# Editing a minibinder against a cold shock domain-containing protein

The target is a cold shock domain-containing protein from Sphingomonadales.

Target sequence: MSAFERDSAGDFAALNDDDVTGAPSGDRFQGVVKWFDATRGFGFVETGVGDILVHFSLLRDHGRRMLPEGAGVVCLAVSGVRGLQATRILEIDLSTAIGPDADLLAASRLQRPDPHALIEMAGDFEPVVVKWFNRLKGYGFVVRPGQPGDIFIHMETLRRAGLVEVEPDQPLRVRIATGDKGPLAVEVEPV

Starting binder: SALDELQDIMVNMYLVLGSKSAPLLEALHNGDVEAIRKQYEWLKKEFPEQAKKYRGYFEAIFNQ

The two are predicted to dock like this:
């Protein structure tokens, strides 16, 4: 039986008093986040020798309040009465995460990005070329030929036009909205 | 999905910070950790609330 099946939400916090003036304690483990309940503030890292309980307070030094499922974790942990309990998180590898990252989602929700909302302020379609576009991060820049000034373009703008992939120097036509924050492409079409 | 959330954050960065964030966004595109670190120091100085908001994301980059 794992420690989380016997734990109430409060027991982990009461048992984690091993902070002897900041000194780390415990053995080193590497594993993958099995699940993390951001509401209750704890979760488990699965390792080859069992599940390790991780309390959200250990994530503070990493600037996080939760761990997404599938993330890699290197931690220090001790064996307690109720199983392995993490004492410090040494590394977090988000590249293997498979679930939503609530910390990243929370950071974005106050300002739901919608560049298309600026369409009424945009000029007519004009020629540009792609400077670069990052498909993983969903943004890039285009430029007017022979003119300085990078123009921001979002993946959703490309999706609305049915464009799946673009390459550096690819010609496009775009409508540009320019506000006090700078120019952005709000609508695009192929040449 | 997690990809959609990441993309939302990048767009929000530009919509809030404007064209001043282009060097940061380019450093993120290039995966240049030292350039990203320099741009994050600039972000902490010029837009401390935004830097605090995105701290977890940047620290994950620096700890790899």
């Amino acid at each position: 039986m794992s420690a989380f099946e016997r734990d109430s939400a409060g027991d982990f916090a009461a048992l984690n008093d091993d902070d002897v003036t900041g000194a780390p304690s415990g053995d080193r483990f590497q594993g993958v986040v099995k699940w993390f309940d951001a509401t209750r503030g704890f979760g488990f890292v699965e390792t080859g020798v069992g599940d390790i309980l991780v309390h959200f307070s250990l994530l503070r030094d990493h600037g996080r309040r939760m761990l997404p499922e599938g993330a890699g974790v290197v931690c220090l942990a001790v064996s307690g009465v109720r199983g392995l309990q993490a004492t410090r998180i040494l590394e977090i590898d988000l590249s293997t995460a498979i679930g939503p990252d609530a910390d990243l989602l929370a950071a974005s929700r106050l300002q739901r990005p919608d560049p298309h909302a600026l369409i009424e302020m945009a000029g007519d379609f004009e020629p540009v070329v792609v400077k670069w576009f990052n498909r993983l991060k969903g943004y890039g820049f285009v430029v007017r030929p022979g003119q300085p000034g990078d123009i921001f373009i979002h993946m959703e703008t490309l999706r609305r036009a049915g464009l799946v992939e673009v390459e550096p120097d690819q010609p496009l036509r775009v409508r540009i909205a320019t506000g006090d924050k700078g120019p952005l492409a709000v609508e695009v079409e192929p040449v | 999905s997690a990809l959609d959330e990441l993309q939302d954050i990048m767009v929000n960065m530009y919509l809030v910070l404007g064209s001043k964030s282009a060097p940061l966004l380019e450093a993120l595109h290039n995966g240049d950790v030292e350039a990203i670190r320099k741009q994050y120091e600039w972000l902490k100085k010029e837009f401390p609330e935004q830097a605090k908001k995105y701290r977890g994301y940047f620290e994950a980059i620096f700890n790899q």

However plausible they look, all structures and binding effects here are computed, not measured.

1. Q: What does L15->Q do in the binder's first helix? A: The candidate is far less likely to bind, by the model. Binder L15 rests against target P113, and with glutamine there the binder cannot be placed reliably. In this pose, a nonpolar contact with the proline ring may be hard to replace. The starting sequence remains the working design.

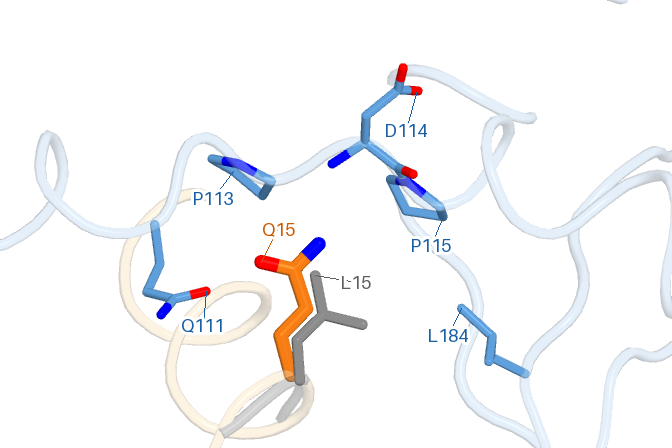
L15->Q is overlaid on the earlier pose, with the old side chain gray, the new one orange, and target residues including P113 and L184 blue. Each close-up shows one of several predicted models, with close polar atoms joined by dashes; the description keeps to bonds found in a majority of the models.

2. Q: How do I9->V, Y14->Q and Y57->F fare together? A: They are expected to reduce affinity sharply. Binder I9 and Y57 both touch target L104, while binder Y14 lies against target F141 and F152 and hydrogen-bonds to the backbone of P183. The candidate has no dependable pose. Losing the ring at position 14 is a plausible cause, though the edits are not separated.

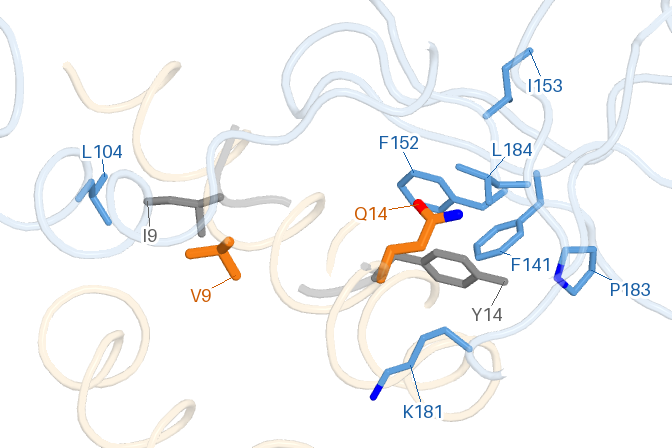
Y14->Q and I9->V are laid onto the earlier pose near target L104, F141, F152 and P183.

3. Q: What about D8->N in the first helix, with E26->D and L28->P in the second? A: By the model, binding becomes much less likely. In the working design, D8 meets target P113, L28 meets target K137, and E26 forms a salt bridge with target K131 while touching W132. The new contacts are uncertain. Proline may disrupt the helix, and the shorter aspartate may fall short of K131.

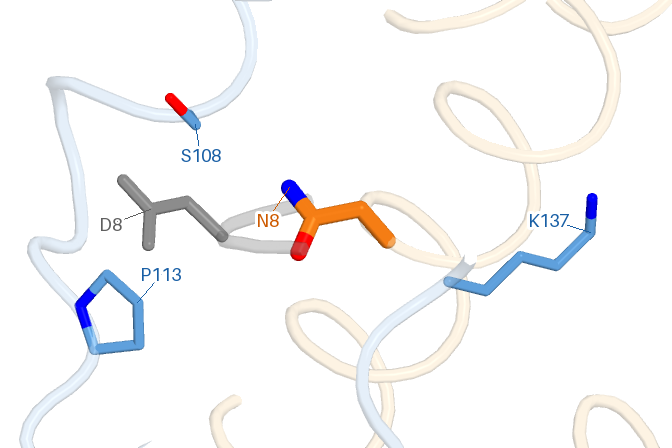
D8->N is shown on the earlier pose with target S108, P113 and K137.

4. Q: Does Q7->E alone make a difference? A: It is expected to reduce affinity. Binder Q7 hydrogen-bonds to the backbone of target R135 and touches K137 and G138, whereas E7 has no settled placement. Glutamate cannot donate a hydrogen bond as glutamine can, which may matter while position 7 faces this loop's backbone.

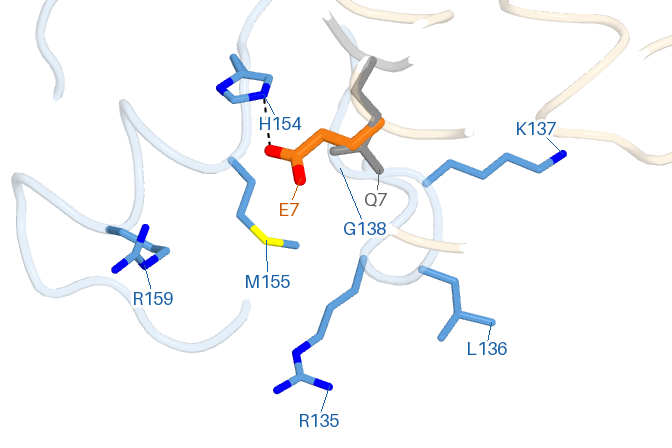
Q7->E appears beside target R135, L136, K137 and G138.

5. Q: What happens with L15->D? A: The model makes this candidate far less likely to bind. The leucine that met target P113 is gone, and no trustworthy pose emerges. A short, charged side chain is costly to remove from water and probably suits the proline ring poorly.

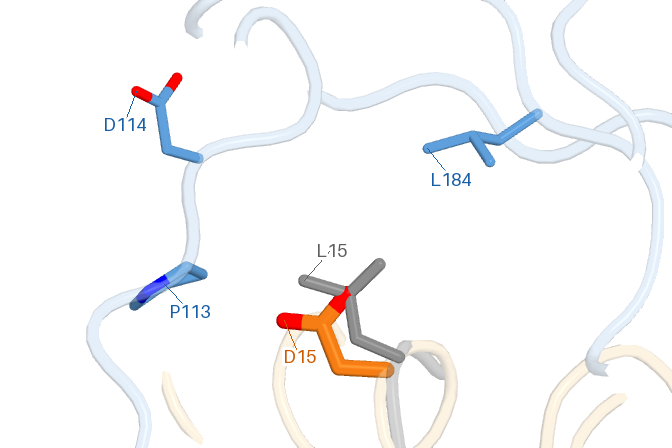
L15->D is overlaid on the earlier pose near target P113, D114 and L184.

6. Q: How does N12->E fare in the first helix? A: Reduced affinity is expected. Binder N12 only grazes target Q111 and P113, and the glutamate version cannot be positioned with confidence. The contacts do not explain the loss.

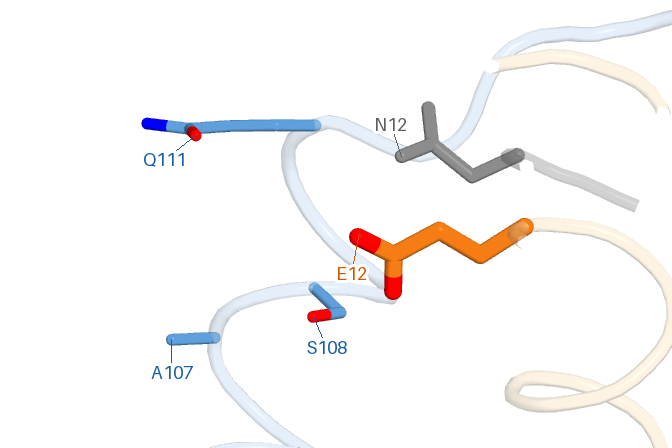
N12->E is drawn with target A107, S108 and Q111.

7. Q: What comes of combining L25->F, E26->R and Y57->A? A: Predicted affinity falls steeply. Binder L25 nestles among target Y139, F141 and F152, binder E26 pairs with target K131, and binder Y57 touches target L104. With no reliable new pose, the causes are inferred: phenylalanine may crowd the aromatic patch, arginine may repel K131, and alanine offers L104 little surface.

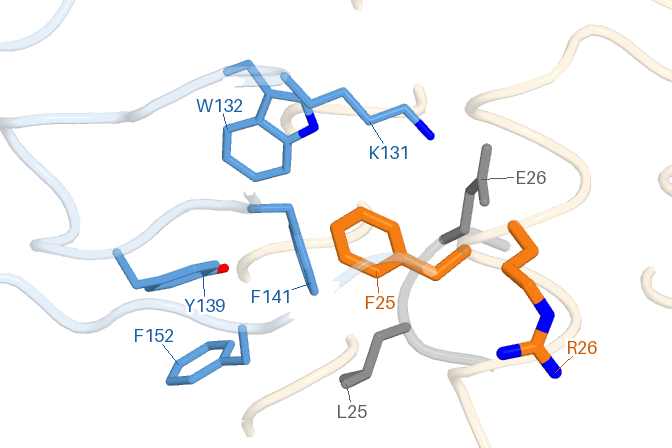
L25->F and E26->R appear with target K131, W132, Y139, F141 and F152.

8. Q: What does H29->M do in the second helix? A: It leaves the binder much less likely to bind, by the model. Binder H29 lies against target W132 and N134 and hydrogen-bonds to the latter, while the methionine version finds no clear placement. This single edit suggests that the site values histidine's flat ring, its polar nitrogens, or both.

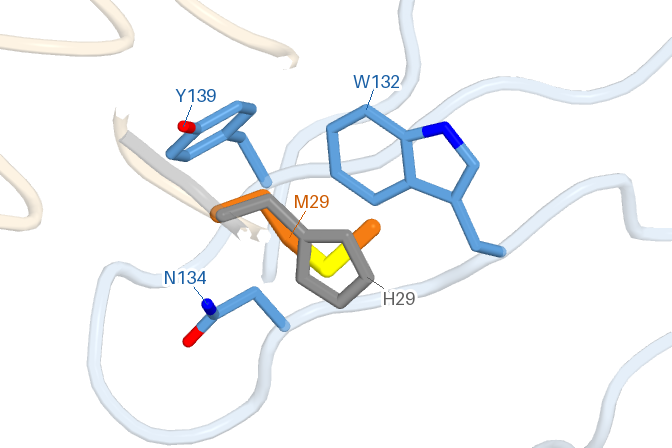
H29->M is laid onto the earlier pose beside target W132, N134 and Y139.

9. Q: And N12->D? A: This edit is expected to enhance affinity. Where asparagine made only glancing contact, binder D12 hydrogen-bonds to target S108 and forms a salt bridge with R112. Binder D8 also gains a salt bridge with target R109, and binder L15 moves from target P113 to R112. Since glutamate did not help, aspartate's shorter reach probably matters, beyond charge alone. N12->D enters the working design.

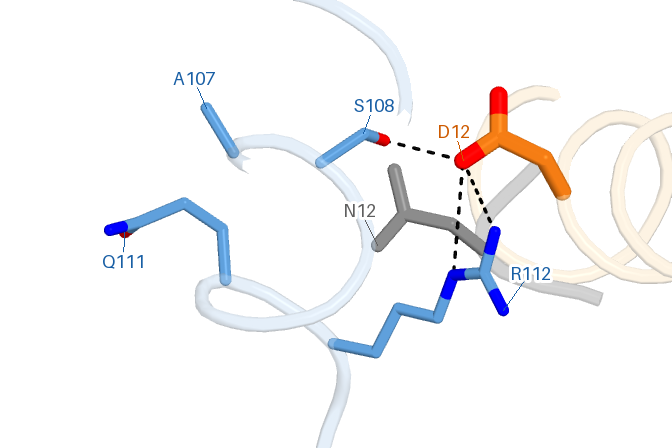
N12->D is shown among target A107, S108, Q111 and R112.

10. Q: How does the working design respond to Q7->V, L28->F and H29->M? A: A large reduction in affinity is expected. Binder Q7 now hydrogen-bonds to the backbone of target L136, binder L28 just brushes target K137 and Y139, and binder H29 still engages target W132 and N134. The candidate's pose is unresolved. H29->M is the leading suspect given its earlier effect alone, but the others may contribute.

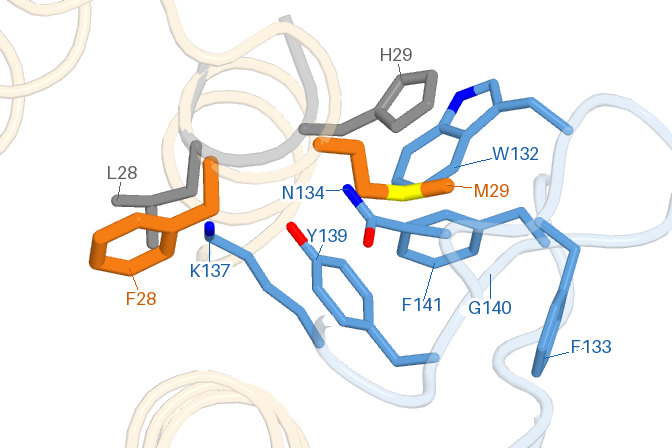
H29->M and L28->F are overlaid on the earlier pose near target W132, N134, K137 and Y139.

11. Q: What follows from L15->A, S19->D and L28->E? A: Binding is far less likely, by the model. Before the edits, binder L15 leans on target R112, binder S19 bonds to the backbone of target K181 through both backbone and side chain, and binder L28 makes little contact. Afterward, no pose is convincing. Lost leucine bulk at 15 or the lost hydroxyl at 19 could contribute.

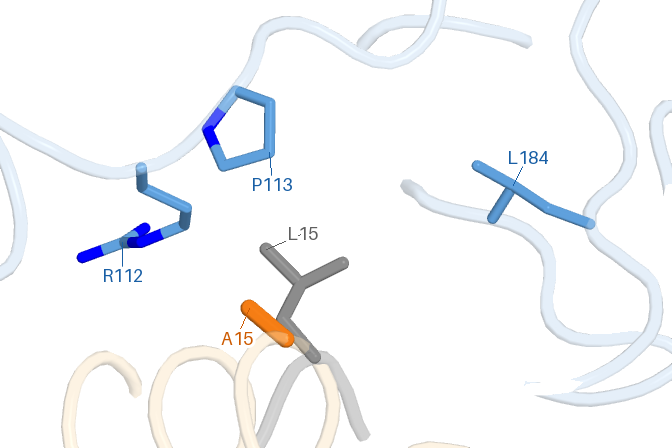
L15->A is drawn with target R112, P113 and L184.

12. Q: What is the effect of M13->Q in the first helix? A: It is expected to enhance affinity greatly. Binder M13 has no consistent target contact, and Q13 only skims target S108, but the pose shifts. Binder Q7 leaves target L136 and G138 to hydrogen-bond with Y139, the backbone of binder D4 bonds to target K137, and binder L3 loses target L136. The benefit probably comes from this reseating, although the contacts do not show what drives it. M13->Q joins N12->D in the working design.

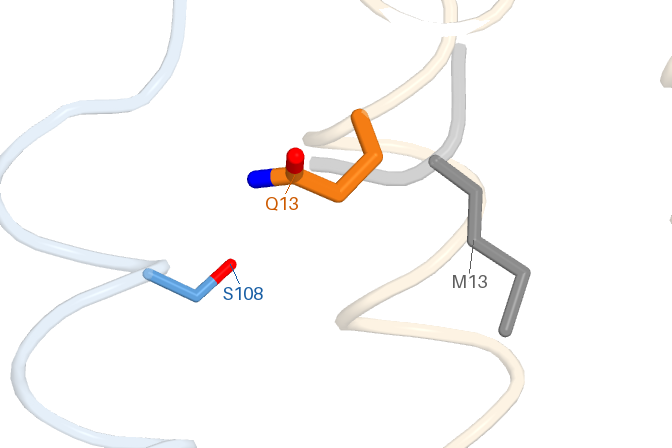
M13->Q appears near target S108, with the old binder laid onto the new pose.

13. Q: Where does Q7->M lead? A: The candidate is less likely to bind, by the model. Methionine still touches target K137 and Y139 but loses glutamine's hydrogen bond to Y139. New bonds from binder D12 and Q13 to target R109 and S108 apparently do not compensate, suggesting that position 7 needs a polar tip.

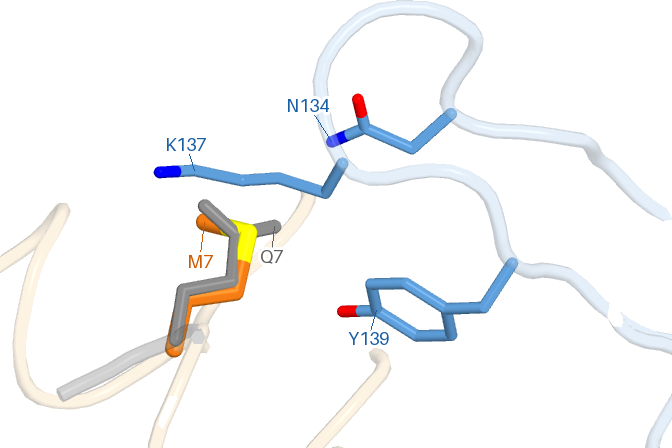
Q7->M is shown with target N134, K137 and Y139.

14. Q: What about L25->V in the second helix? A: Expected affinity is about the same. Valine keeps contact with target Y139 and F141 but loses F152 and the backbone hydrogen bond to Y139. Binder V11 picks up target F152, which may offset the loss. The working design keeps leucine.

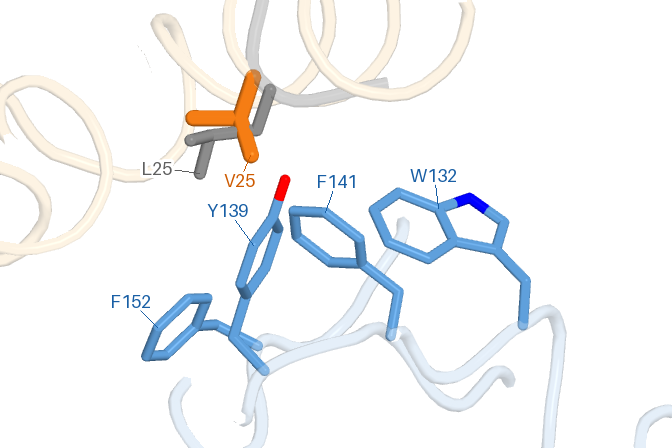
L25->V sits among target W132, Y139, F141 and F152.

15. Q: How does Q7->E fare on the present working design? A: By the model, binding is about as likely as before. Like glutamine, glutamate touches target K137 and hydrogen-bonds to Y139, and it adds a bond to N134. These side chains can donate hydrogen bonds, which may explain why an edit that hurt in candidate 4 is tolerated in the shifted pose. The working design is unchanged.

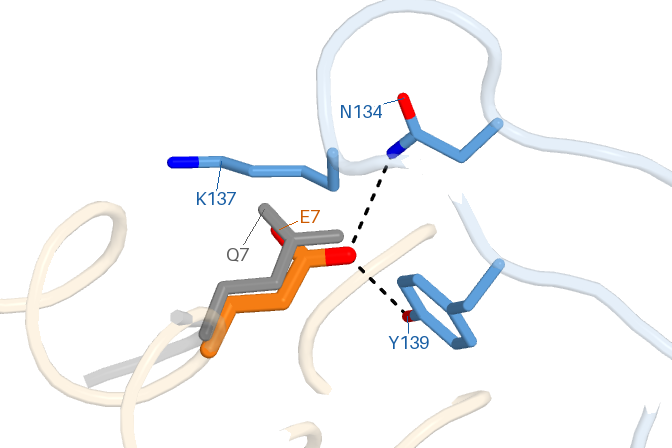
Q7->E is drawn beside target N134, K137 and Y139.

16. Q: What do Q7->E, L15->Q and K53->L do together? A: Enhanced affinity is expected. Binder E7 again bonds to target N134 and Y139. Binder Q15 keeps leucine's contacts with target P113 and L184 and adds a hydrogen bond to the P113 backbone. In the fourth helix, L53 touches target L104 as lysine did, plausibly a better nonpolar match. Binder I9 and D12 also gain contacts with target S108 and R109, respectively. No single edit can take the credit, but the contrast with candidate 1 suggests that Q15 depends on the shifted pose or its companions. All three enter the working design.

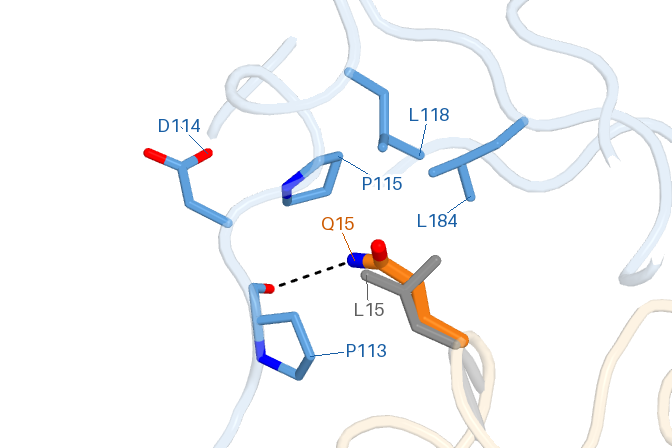
L15->Q appears with target P113, D114, P115, L118 and L184.

17. Q: What results from V11->A, D12->E and V16->L? A: The model rates binding as less likely. Binder A11 still touches target Y139, binder E12 retains the bonds to target S108, R109 and R112, and binder L16 keeps the backbone bond to target K181. However, hydrogen bonds from binder Q15 to target P113 and from the binder L25 backbone to target Y139 disappear. The altered side-chain sizes may nudge the helices out of position. The edits are dropped.

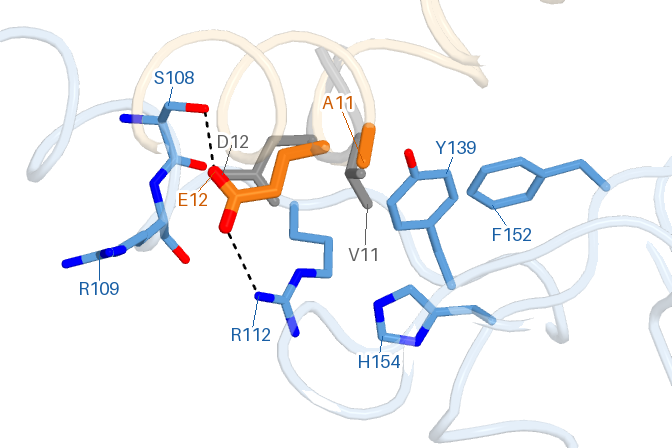
D12->E and V11->A are shown near target S108, R109, R112 and Y139.

18. Q: What happens on reversing an earlier edit with D12->N? A: Predicted affinity is essentially unchanged. Asparagine loses the salt bridge to target R112 and the contacts with R109, but hydrogen-bonds to both the side chain and backbone of S108 and touches P113. Binder I9 loses target S108, and binder Q15 its bond to target P113. The charge at 12 thus seems dispensable in this setting. The working design keeps D12.

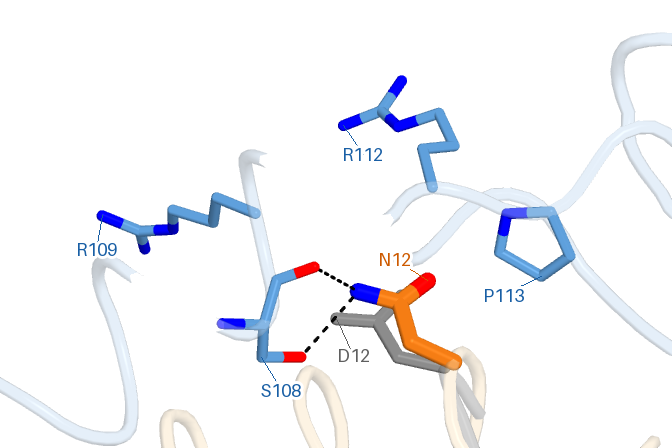
D12->N is drawn with target S108, R109, R112 and P113.

The best design overall is candidate 16, carrying Q7->E, N12->D, M13->Q, L15->Q and K53->L. By the model, it is far more likely to bind than the start, and its interface is predicted with confidence.

Final binder: SALDELEDIMVDQYQVLGSKSAPLLEALHNGDVEAIRKQYEWLKKEFPEQAKLYRGYFEAIFNQ

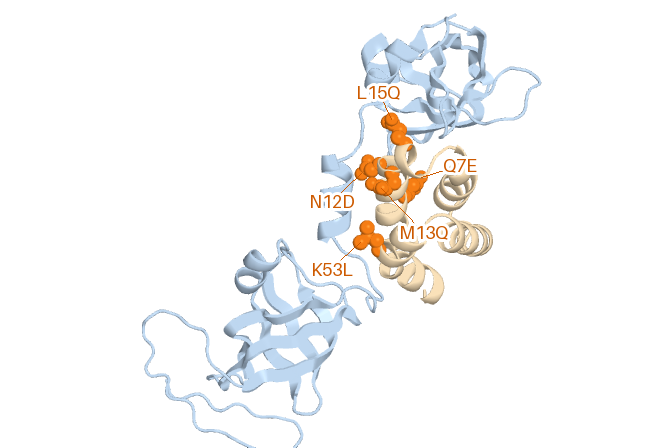
The final complex shows the target in pale blue and the binder in pale orange, with side chains that differ from the start as orange spheres.

The predictions favor a binder that covers the target's aromatic patch of Y139, F141 and F152 with a ring at position 14 and a medium-sized aliphatic side chain at 25. Beside that patch, they favor histidine at 29 against target W132 and N134, and retain glutamate at 26 opposite target K131. The evidence for positions 14 and 26 comes only from contacts and combined edits. Backbone bonds from binder 16 and 19 hold target K181, while binder L53 and Y54 cover target L104.

Along the binder's first helix, the predictions favor glutamine at 13 despite its scant contact, glutamine or glutamate at 7 facing target Y139, and a short polar side chain at 12 near target S108, either aspartate or, in the final setting, asparagine. Position 15 suits leucine near target P113, with glutamine accepted in the final combination. They disfavor methionine at 7 or 29, glutamate at 12 and aspartate at 15 and, less certainly, proline within the second helix or a positive charge facing target K131.